Tuning a minibinder against a cupin type-2 domain protein

The target was a cupin type-2 domain-containing protein from the PVC group of bacteria. The site lay mostly on its loops, with a few strand residues alongside, and the binder was a helical miniprotein of 63 residues. All structures and binding outcomes here were computed, and none was measured in the lab.

Target sequence: MKNKFLLIGLFAATSLFSEETWVHPHDDMKQYSMHGNFQKGLATKSMGAKEFEVWRASIAVGSKTPLHVHETEEVFIVLKGKIHAVVGDQEFDCIAPATLICPANIPHQLINIGDEPTDQILVLGVDSKIHNMNGDEMKLPWRE

Starting binder: VPGVIPPAEILVRLARGVAELGPAAAEKYRRPRFRRFAERALEGVTDPEDRALVRRVFLPDDR

Backbone model:
């Protein structure tokens, strides 16, 4: 009897301290699509990220990202596929497995040059603003 | 690779977009790495008005 009351009391005390969810399973995350580009926000400001955002992205066969600029450095970890990267005035092939580091404020574009969808993880600053070539900030729904 | 946009065209498009936003929007491009990109890409810009725009927006101290 004493141990049962103690366990109940401990459980109630731990419930009063309500926990934050630190683990975010991917299966329930919404995927967004636009012109053959697929995106998930894995860790975003709205999920509690304080310094870095992390996305997962895929580029369909024959597709490419828009040409755009990030206000922070952006790291691409390419897990699957073949990407032709345009970074400013330079071009490289980024063939999985590979890492691409895009400098802040340099225009870049990724083009799927393979025969399968790509799979990459992106890391960027949590407050990075992203602009198209018209100067408009791109509002990206997976960041909200 | 099909669909690659030449660096000169990238630079001019960006300069037009930044000019629409005003001088404060150009400040983030005041970095050495962007300057090197801009100087290299400017070599391919042949239209005198486009060259002047790029210089005004991104290279104001190089006049």
């Amino acid at each position: 009897m004493k141990n049962k009351f103690l366990l109940i009391g401990l459980f109630a005390a731990t419930s009063l301290f309500s926990e934050e969810t630190w683990v975010h399973p991917h299966d329930d995350m919404k995927q967004y699509s636009m012109h053959g580009n697929f995106q998930k926000g894995l860790a975003t400001k709205s999920m509690g990220a304080k310094e870095f955002e992390v996305w997962r992205a895929s580029i369909a066969v024959g597709s490419k990202t828009p040409l755009h600029v990030h206000e922070t450095e952006e790291v691409f970890i390419v897990l699957k596929g073949k990407i032709h990267a345009v970074v400013g005035d330079q071009e490289f092939d980024c063939i999985a497995p590979a890492t691409l580091i895009c400098p802040a404020n340099i225009p870049h574009q990724l083009i799927n040059i393979g025969d399968e969808p790509t799979d990459q993880i992106l890391v960027l600053g949590v407050d990075s603003k992203i602009h198209n070539m018209n100067g408009d900030e791109m509002k990206l729904p997976w960041r909200e | 690779v099909p669909g690659v946009i030449p660096p000169a065209e990238i630079l001019v498009r960006l300069a037009r977009g930044v000019a629409e936003l005003g001088p404060a929007a150009a400040e983030k491009y005041r970095r050495p790495r962007f300057r090197r990109f801009a100087e290299r890409a400017l070599e391919g810009v042949t239209d005198p008005e486009d060259r002047a725009l790029v210089r005004r927006v991104f290279l104001p101290d190089d006049r």

At the start, the binder's N-terminal loop lay against target His84, Val86 and Ile111. Helix 1 ran past target Leu67, Pro107, Met133 and Gly135, helix 2 met target Glu71 and Asn105, and helix 3 covered target Gly88, Asp89, Pro103, Ile106 and Pro107. Each trial applied its mutations to the binder in the best design so far.

Trial 1. Predicted affinity after p.Phe37Ala stood far below that of the starting design. The ring of Phe37, in helix 3, had rested on target Gly88, Asp89 and Pro107, and a methyl group presumably could not cover that surface. The variant could not be placed reliably on the target and was dropped.

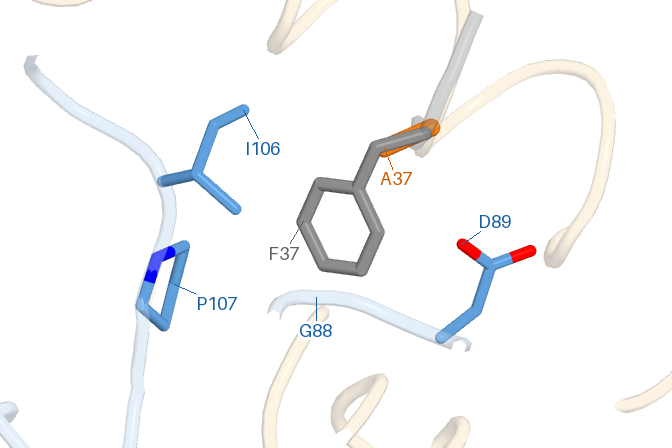
p.Phe37Ala overlaid on the earlier pose by target Gly88, Asp89, Ile106 and Pro107, with the old side chain gray, the new one orange and the target's residues blue. The close-ups each come from a single predicted structure, whose polar contacts are dashed; a bond that most other predictions lack is treated as absent in the text.

Trial 2. For p.Pro2Asp, p.Gly17Arg, p.Tyr29Ala and p.Arg40Glu, the computed call was that binding was sharply down. Tyr29 had contacted target Asn105, while Pro2 and Gly17 only grazed the target. Arg40 had formed a salt bridge with target Asp89, which a glutamate might repel. With no dependable pose, blame could not be assigned, and the set was discarded.

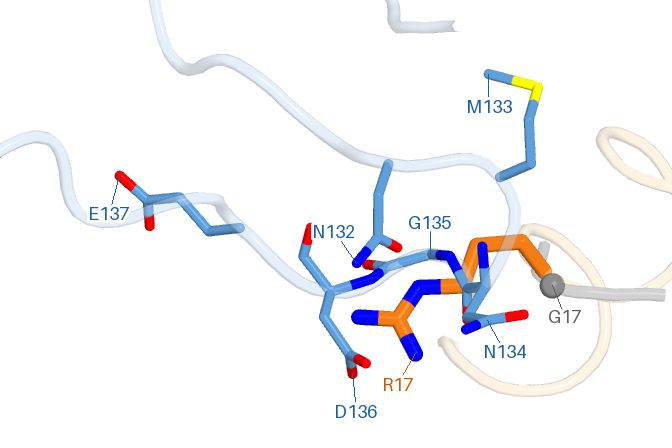
p.Gly17Arg overlaid on the earlier pose, beside target Met133, Asn134 and Gly135.

Trial 3. The binder was changed by p.Gly17His, p.Glu20Arg, p.Lys28Leu and p.Arg33Phe, and predicted binding was impaired. Lys28, in helix 2, had made a salt bridge with target Glu71 and a backbone hydrogen bond to target Asn105. Leucine could not supply the charge. Arg33 had touched target Pro103, and Glu20 had no stable partner. The new placement was uncertain, and nothing was kept.

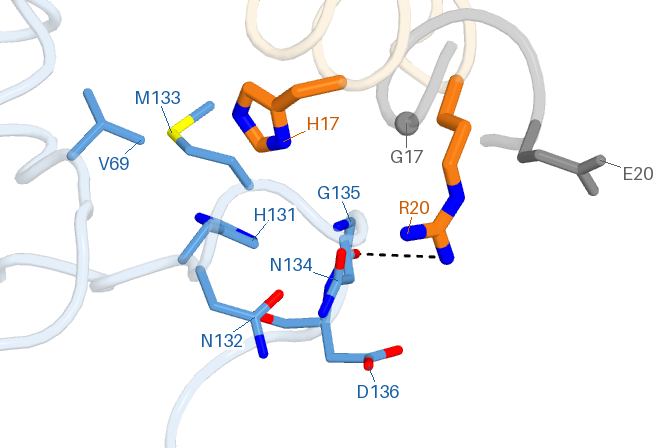
p.Gly17His and p.Glu20Arg near target His131, Met133, Asn134 and Gly135.

Trial 4. The variant with p.Leu14Val and p.Arg33Val was expected to bind much more weakly than the best design so far. Leu14, in helix 1, had reached target Pro107 and Met133. Valine is shorter and less suited to a helix, though either mutation could have been responsible. No trustworthy pose emerged, and both were dropped.

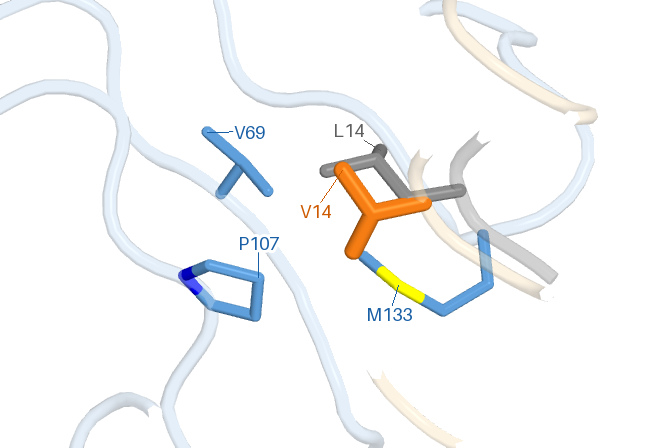
p.Leu14Val overlaid on the earlier pose, with target Val69, Pro107 and Met133.

Trial 5. Together, p.Val4Gly, p.Lys28Leu, p.Phe34Arg and p.Arg40Asn were predicted to strongly disfavor complex formation. They removed the hydrophobic side chains facing target Val86 and Ile106, along with the charges paired with target Glu71 and Asp89. The combined loss may have been too much, but the modelled complex was too uncertain to tell, and the set was discarded.

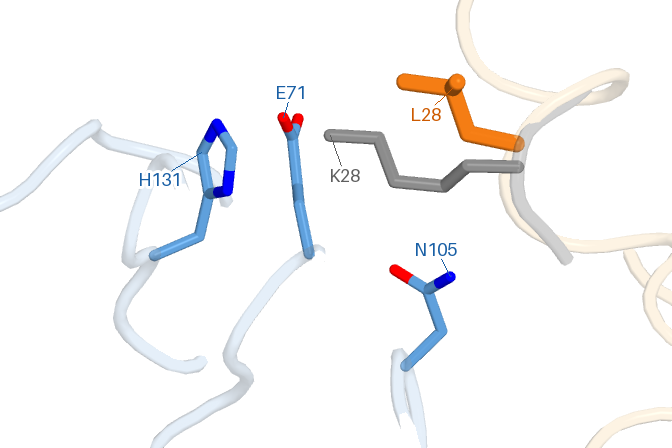
p.Lys28Leu overlaid on the earlier pose, with target Glu71, Asn105 and His131.

Trial 6. When p.Val1Ile, p.Lys28Glu, p.Phe34Leu and p.Phe37Met were introduced, the predicted verdict for binding was severe impairment. Val1 had touched target His84 and Ile111, and isoleucine was a mild swap. More suspect were the loss of both helix 3 rings and an acid where lysine had faced target Glu71. No reliable pose was available to separate these, and none was kept.

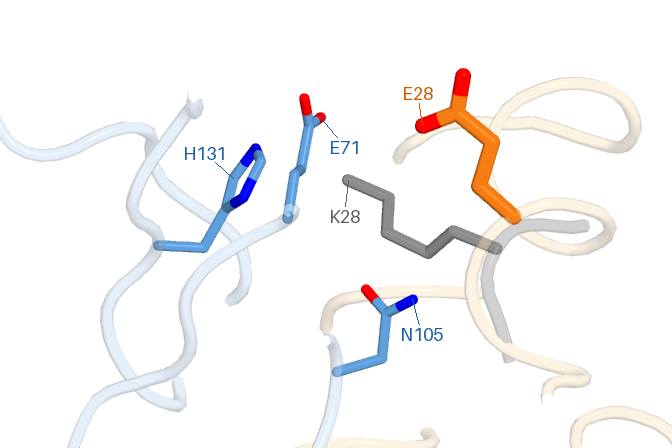
p.Lys28Glu with target Glu71, Asn105 and His131.

Trial 7. Modelled affinity after p.Val1Pro, p.Leu14Glu, p.Lys28Pro and p.Phe34Val fell far below that of the best design so far. Glutamate put a charge where Leu14 had met nonpolar target Pro107 and Met133, and proline at 28 could have distorted helix 2. These remained guesses, since the variant found no convincing placement. It was dropped.

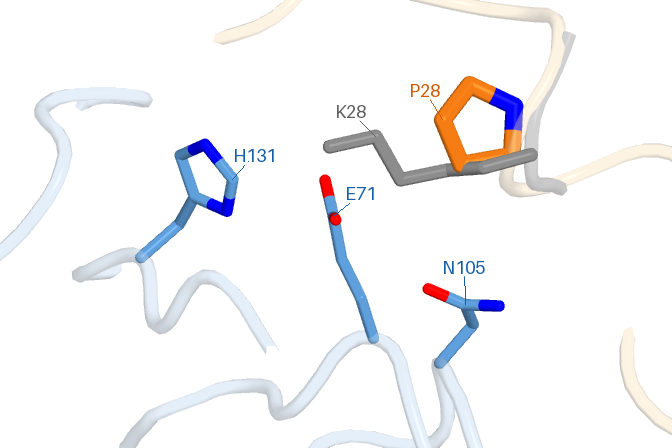
p.Lys28Pro overlaid on the earlier pose, with target Glu71, Asn105 and His131.

Trial 8. For p.Arg13Lys, p.Leu14His, p.Lys28Arg and p.Arg33Tyr, the computed call was that binding was down. Positions 13 and 28 kept their positive charge, but Leu14 became more polar and Arg33, by target Pro103, became aromatic. The pose was again unresolved, leaving the cause open, and the starting design stayed in place.

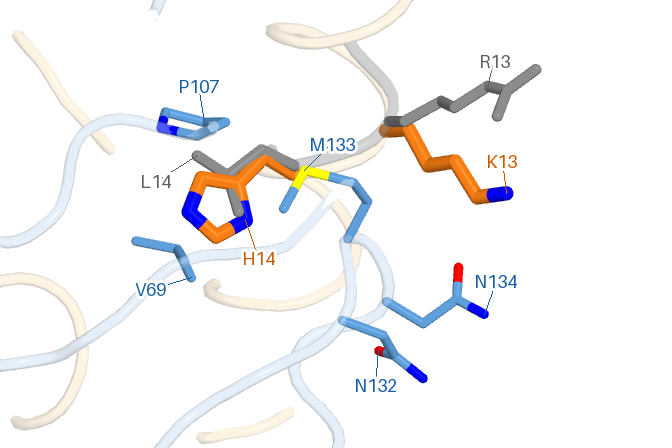
p.Leu14His and p.Arg13Lys near target Val69, Pro107 and Met133.

Trial 9. The binder was changed by p.Gly17Tyr alone, and predicted binding suffered. Gly17, in helix 1, had just brushed target Met133, Asn134 and Gly135. No dependable pose showed the tyrosine's contacts, but there may have been little room for it, which would also fit the earlier sets containing arginine and histidine there. Glycine stayed.

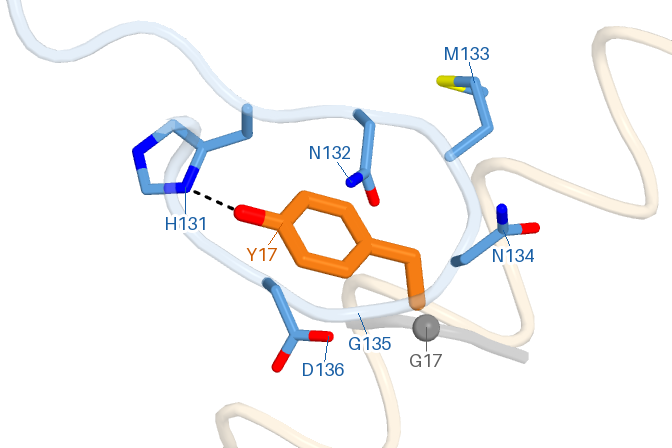
p.Gly17Tyr beside the target stretch from His131 to Asp136.

Trial 10. The variant with p.Ile10Gln, p.Glu20Gly, p.Lys28Gln and p.Phe37Tyr was expected to bind more strongly than the best design so far. Gln10 kept isoleucine's contact with target Leu67, lost target Pro107 and hydrogen-bonded to the backbone of target Gly88. Gln28 gave up the salt bridge to target Glu71 but added a hydrogen bond to target Asn105. Tyr37 kept the old ring's contacts and added target Ile106, while Gly20 had no steady partner. Elsewhere, binder Ile5 settled against target Leu67. The new hydrogen bonds and wider ring coverage plausibly helped, though none was isolated. All four mutations were carried forward.

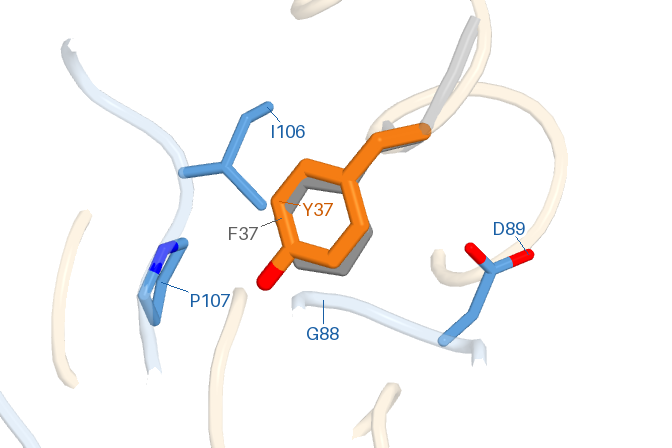
p.Phe37Tyr with target Gly88, Asp89, Ile106 and Pro107.

Trial 11. p.Leu21His was predicted to favor complex formation. Leu21, in helix 1, had simply leaned on target Gly135. Histidine kept that contact, hydrogen-bonded to the backbone of target Asn134 and Gly135, and both touched and hydrogen-bonded to target Asp136. Binder Tyr29 also reached target Val69. A polar side chain apparently suited this loop better than leucine, and His21 was kept.

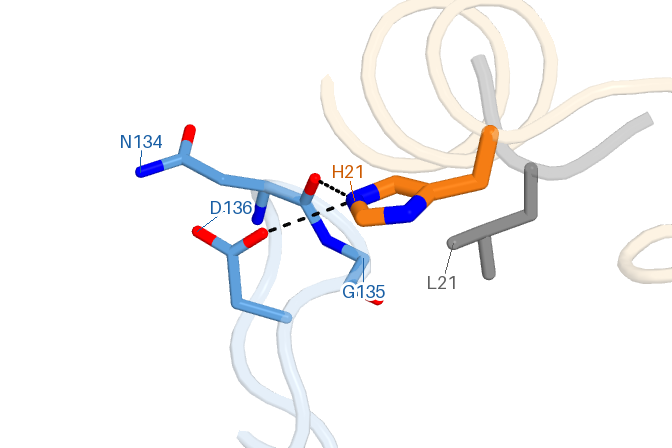
p.Leu21His with target Asn134, Gly135 and Asp136.

Trial 12. When p.Gln28Glu was introduced, the predicted verdict for binding was impairment. Only the backbone hydrogen bond to target Asn105 survived at this position, and the new carboxylate sat close to target Glu71. Binder Arg31 gained a hydrogen bond to that glutamate's backbone, while Tyr29 left target Val69. Since the two side chains are nearly the same shape, charge repulsion and the lost amide were the likely causes. Gln28 stayed.

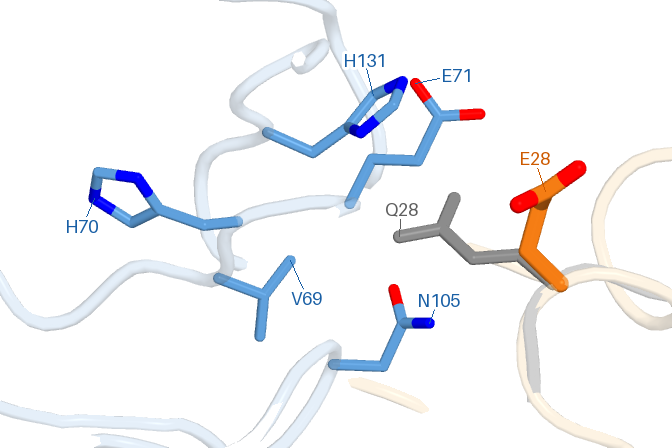
p.Gln28Glu with target Val69, Glu71, Asn105 and His131.

Trial 13. Predicted affinity after p.Gln10Tyr and p.Gln28His stood below that of the best design so far. Tyr10 touched target Leu67, Pro107 and Met133 but lacked the hydrogen bond to target Gly88. His28 left target Asn105 for a hydrogen bond to target Glu71 and contact with target His131. Binder residues 5, 13 and 14 gained contacts with target Met133, while Tyr29 lost target Val69 and Asn105, and His21 no longer lay against target Asp136. The gains seemingly did not cover the losses, and both glutamines stayed.

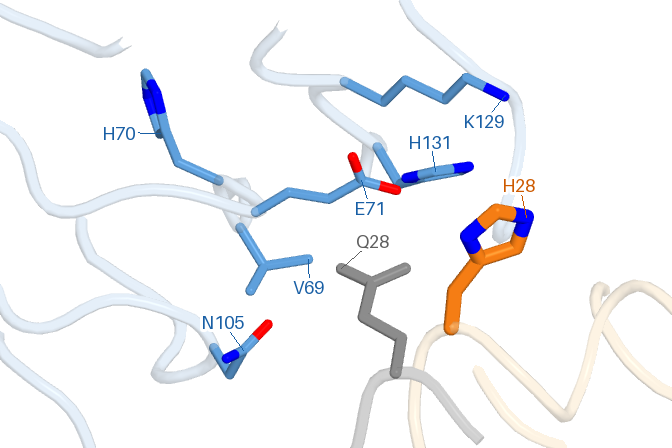
p.Gln28His with target Val69, Glu71, Asn105 and His131.

Trial 14. For p.Arg13Gln and p.Phe34Thr, the computed call was that binding was up. Gln13 rested on target Met133, which arginine had only skimmed. Thr34 traded the ring's contact with target Ile106 for a hydrogen bond to the backbone of target Asn105. Binder Gln10 now lay against target Gly88 and Pro107, Leu14 also met Pro107, and Ile5 drew back from target Leu67. Helix 1 may have seated better, but the credit could not be split. Both mutations were kept.

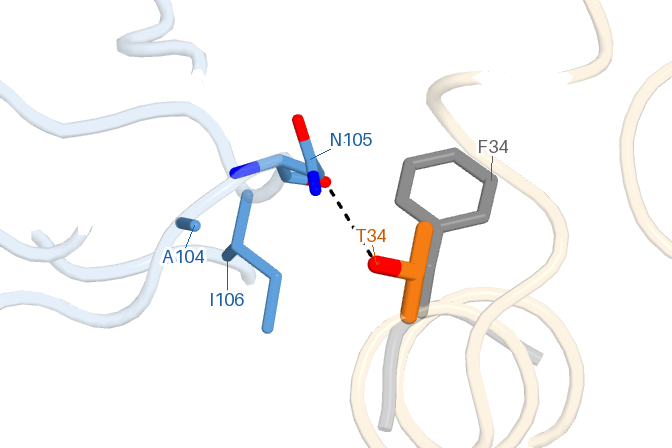
p.Phe34Thr with target Ala104, Asn105 and Ile106.

Trial 15. The binder was changed by p.Ile5Thr, p.Arg31Glu, p.Arg33Glu and p.Glu39Arg, and predicted binding was enhanced. Loop residues 5 and 31 lost faint contacts with target Leu67 and Asn105, respectively. In helix 3, Glu33 touched target Pro103 and Ile106 as arginine had, and position 39 still had no steady partner. The contacts did not explain the gain. All four were carried forward.

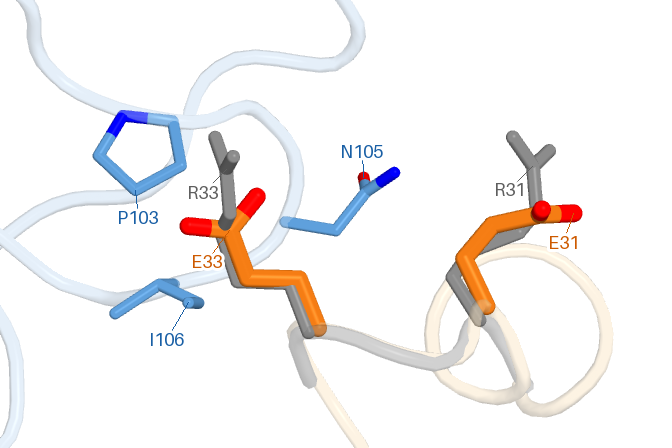
p.Arg33Glu and p.Arg31Glu with target Pro103, Asn105 and Ile106.

Trial 16. The variant with p.His21Arg and p.Thr34Val was expected to bind more strongly than the best design so far. Arg21 lay along target His131 and Gly135 without histidine's hydrogen bonds, and Val34 touched target Asn105 without threonine's. Binder Gln10 lost target Leu67, and Gln28 kept only its backbone bond to target Asn105. With so much lost, the contacts offered no clear reason for the improvement. Both mutations were kept.

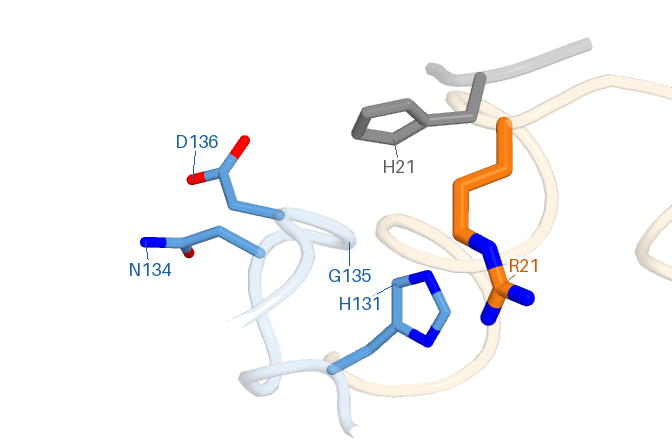
p.His21Arg with target His131, Asn134, Gly135 and Asp136.

That last variant was the overall best, with a confidently modelled interface and far better predicted binding than the start.

Final binder: VPGVTPPAEQLVQLARGVAGRGPAAAEQYREPEVRRYARRALEGVTDPEDRALVRRVFLPDDR

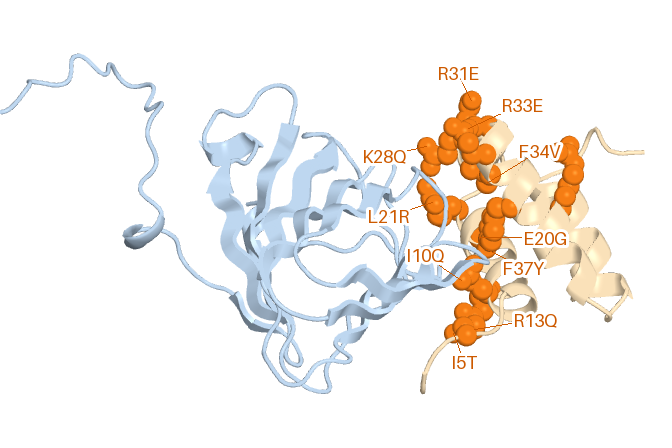
The final complex, with the target pale blue, the binder pale orange and the side chains that differ from the start as orange spheres.

The predictions favored an aromatic ring at binder position 37, covering target Gly88, Asp89, Ile106 and Pro107. Along helix 1, the favored designs had glutamine at 10 bonding to the target Gly88 backbone, glutamine at 13 and leucine at 14 against target Met133, and histidine or arginine at 21 by target Gly135. Near target Asn105, they had neutral glutamine at 28 and threonine or valine at 34, so neither the salt bridge to target Glu71 nor a ring at 34 appeared essential.

Binder Val1, Val4, Pro7 and Tyr29 kept their original partners, as did Arg40 in its salt bridge with target Asp89, though none was tested alone. The clearest things to avoid, going by the predictions for single mutations, were shrinking position 37 to alanine, putting a bulky residue such as tyrosine at 17, and placing an acid at 28 beside target Glu71.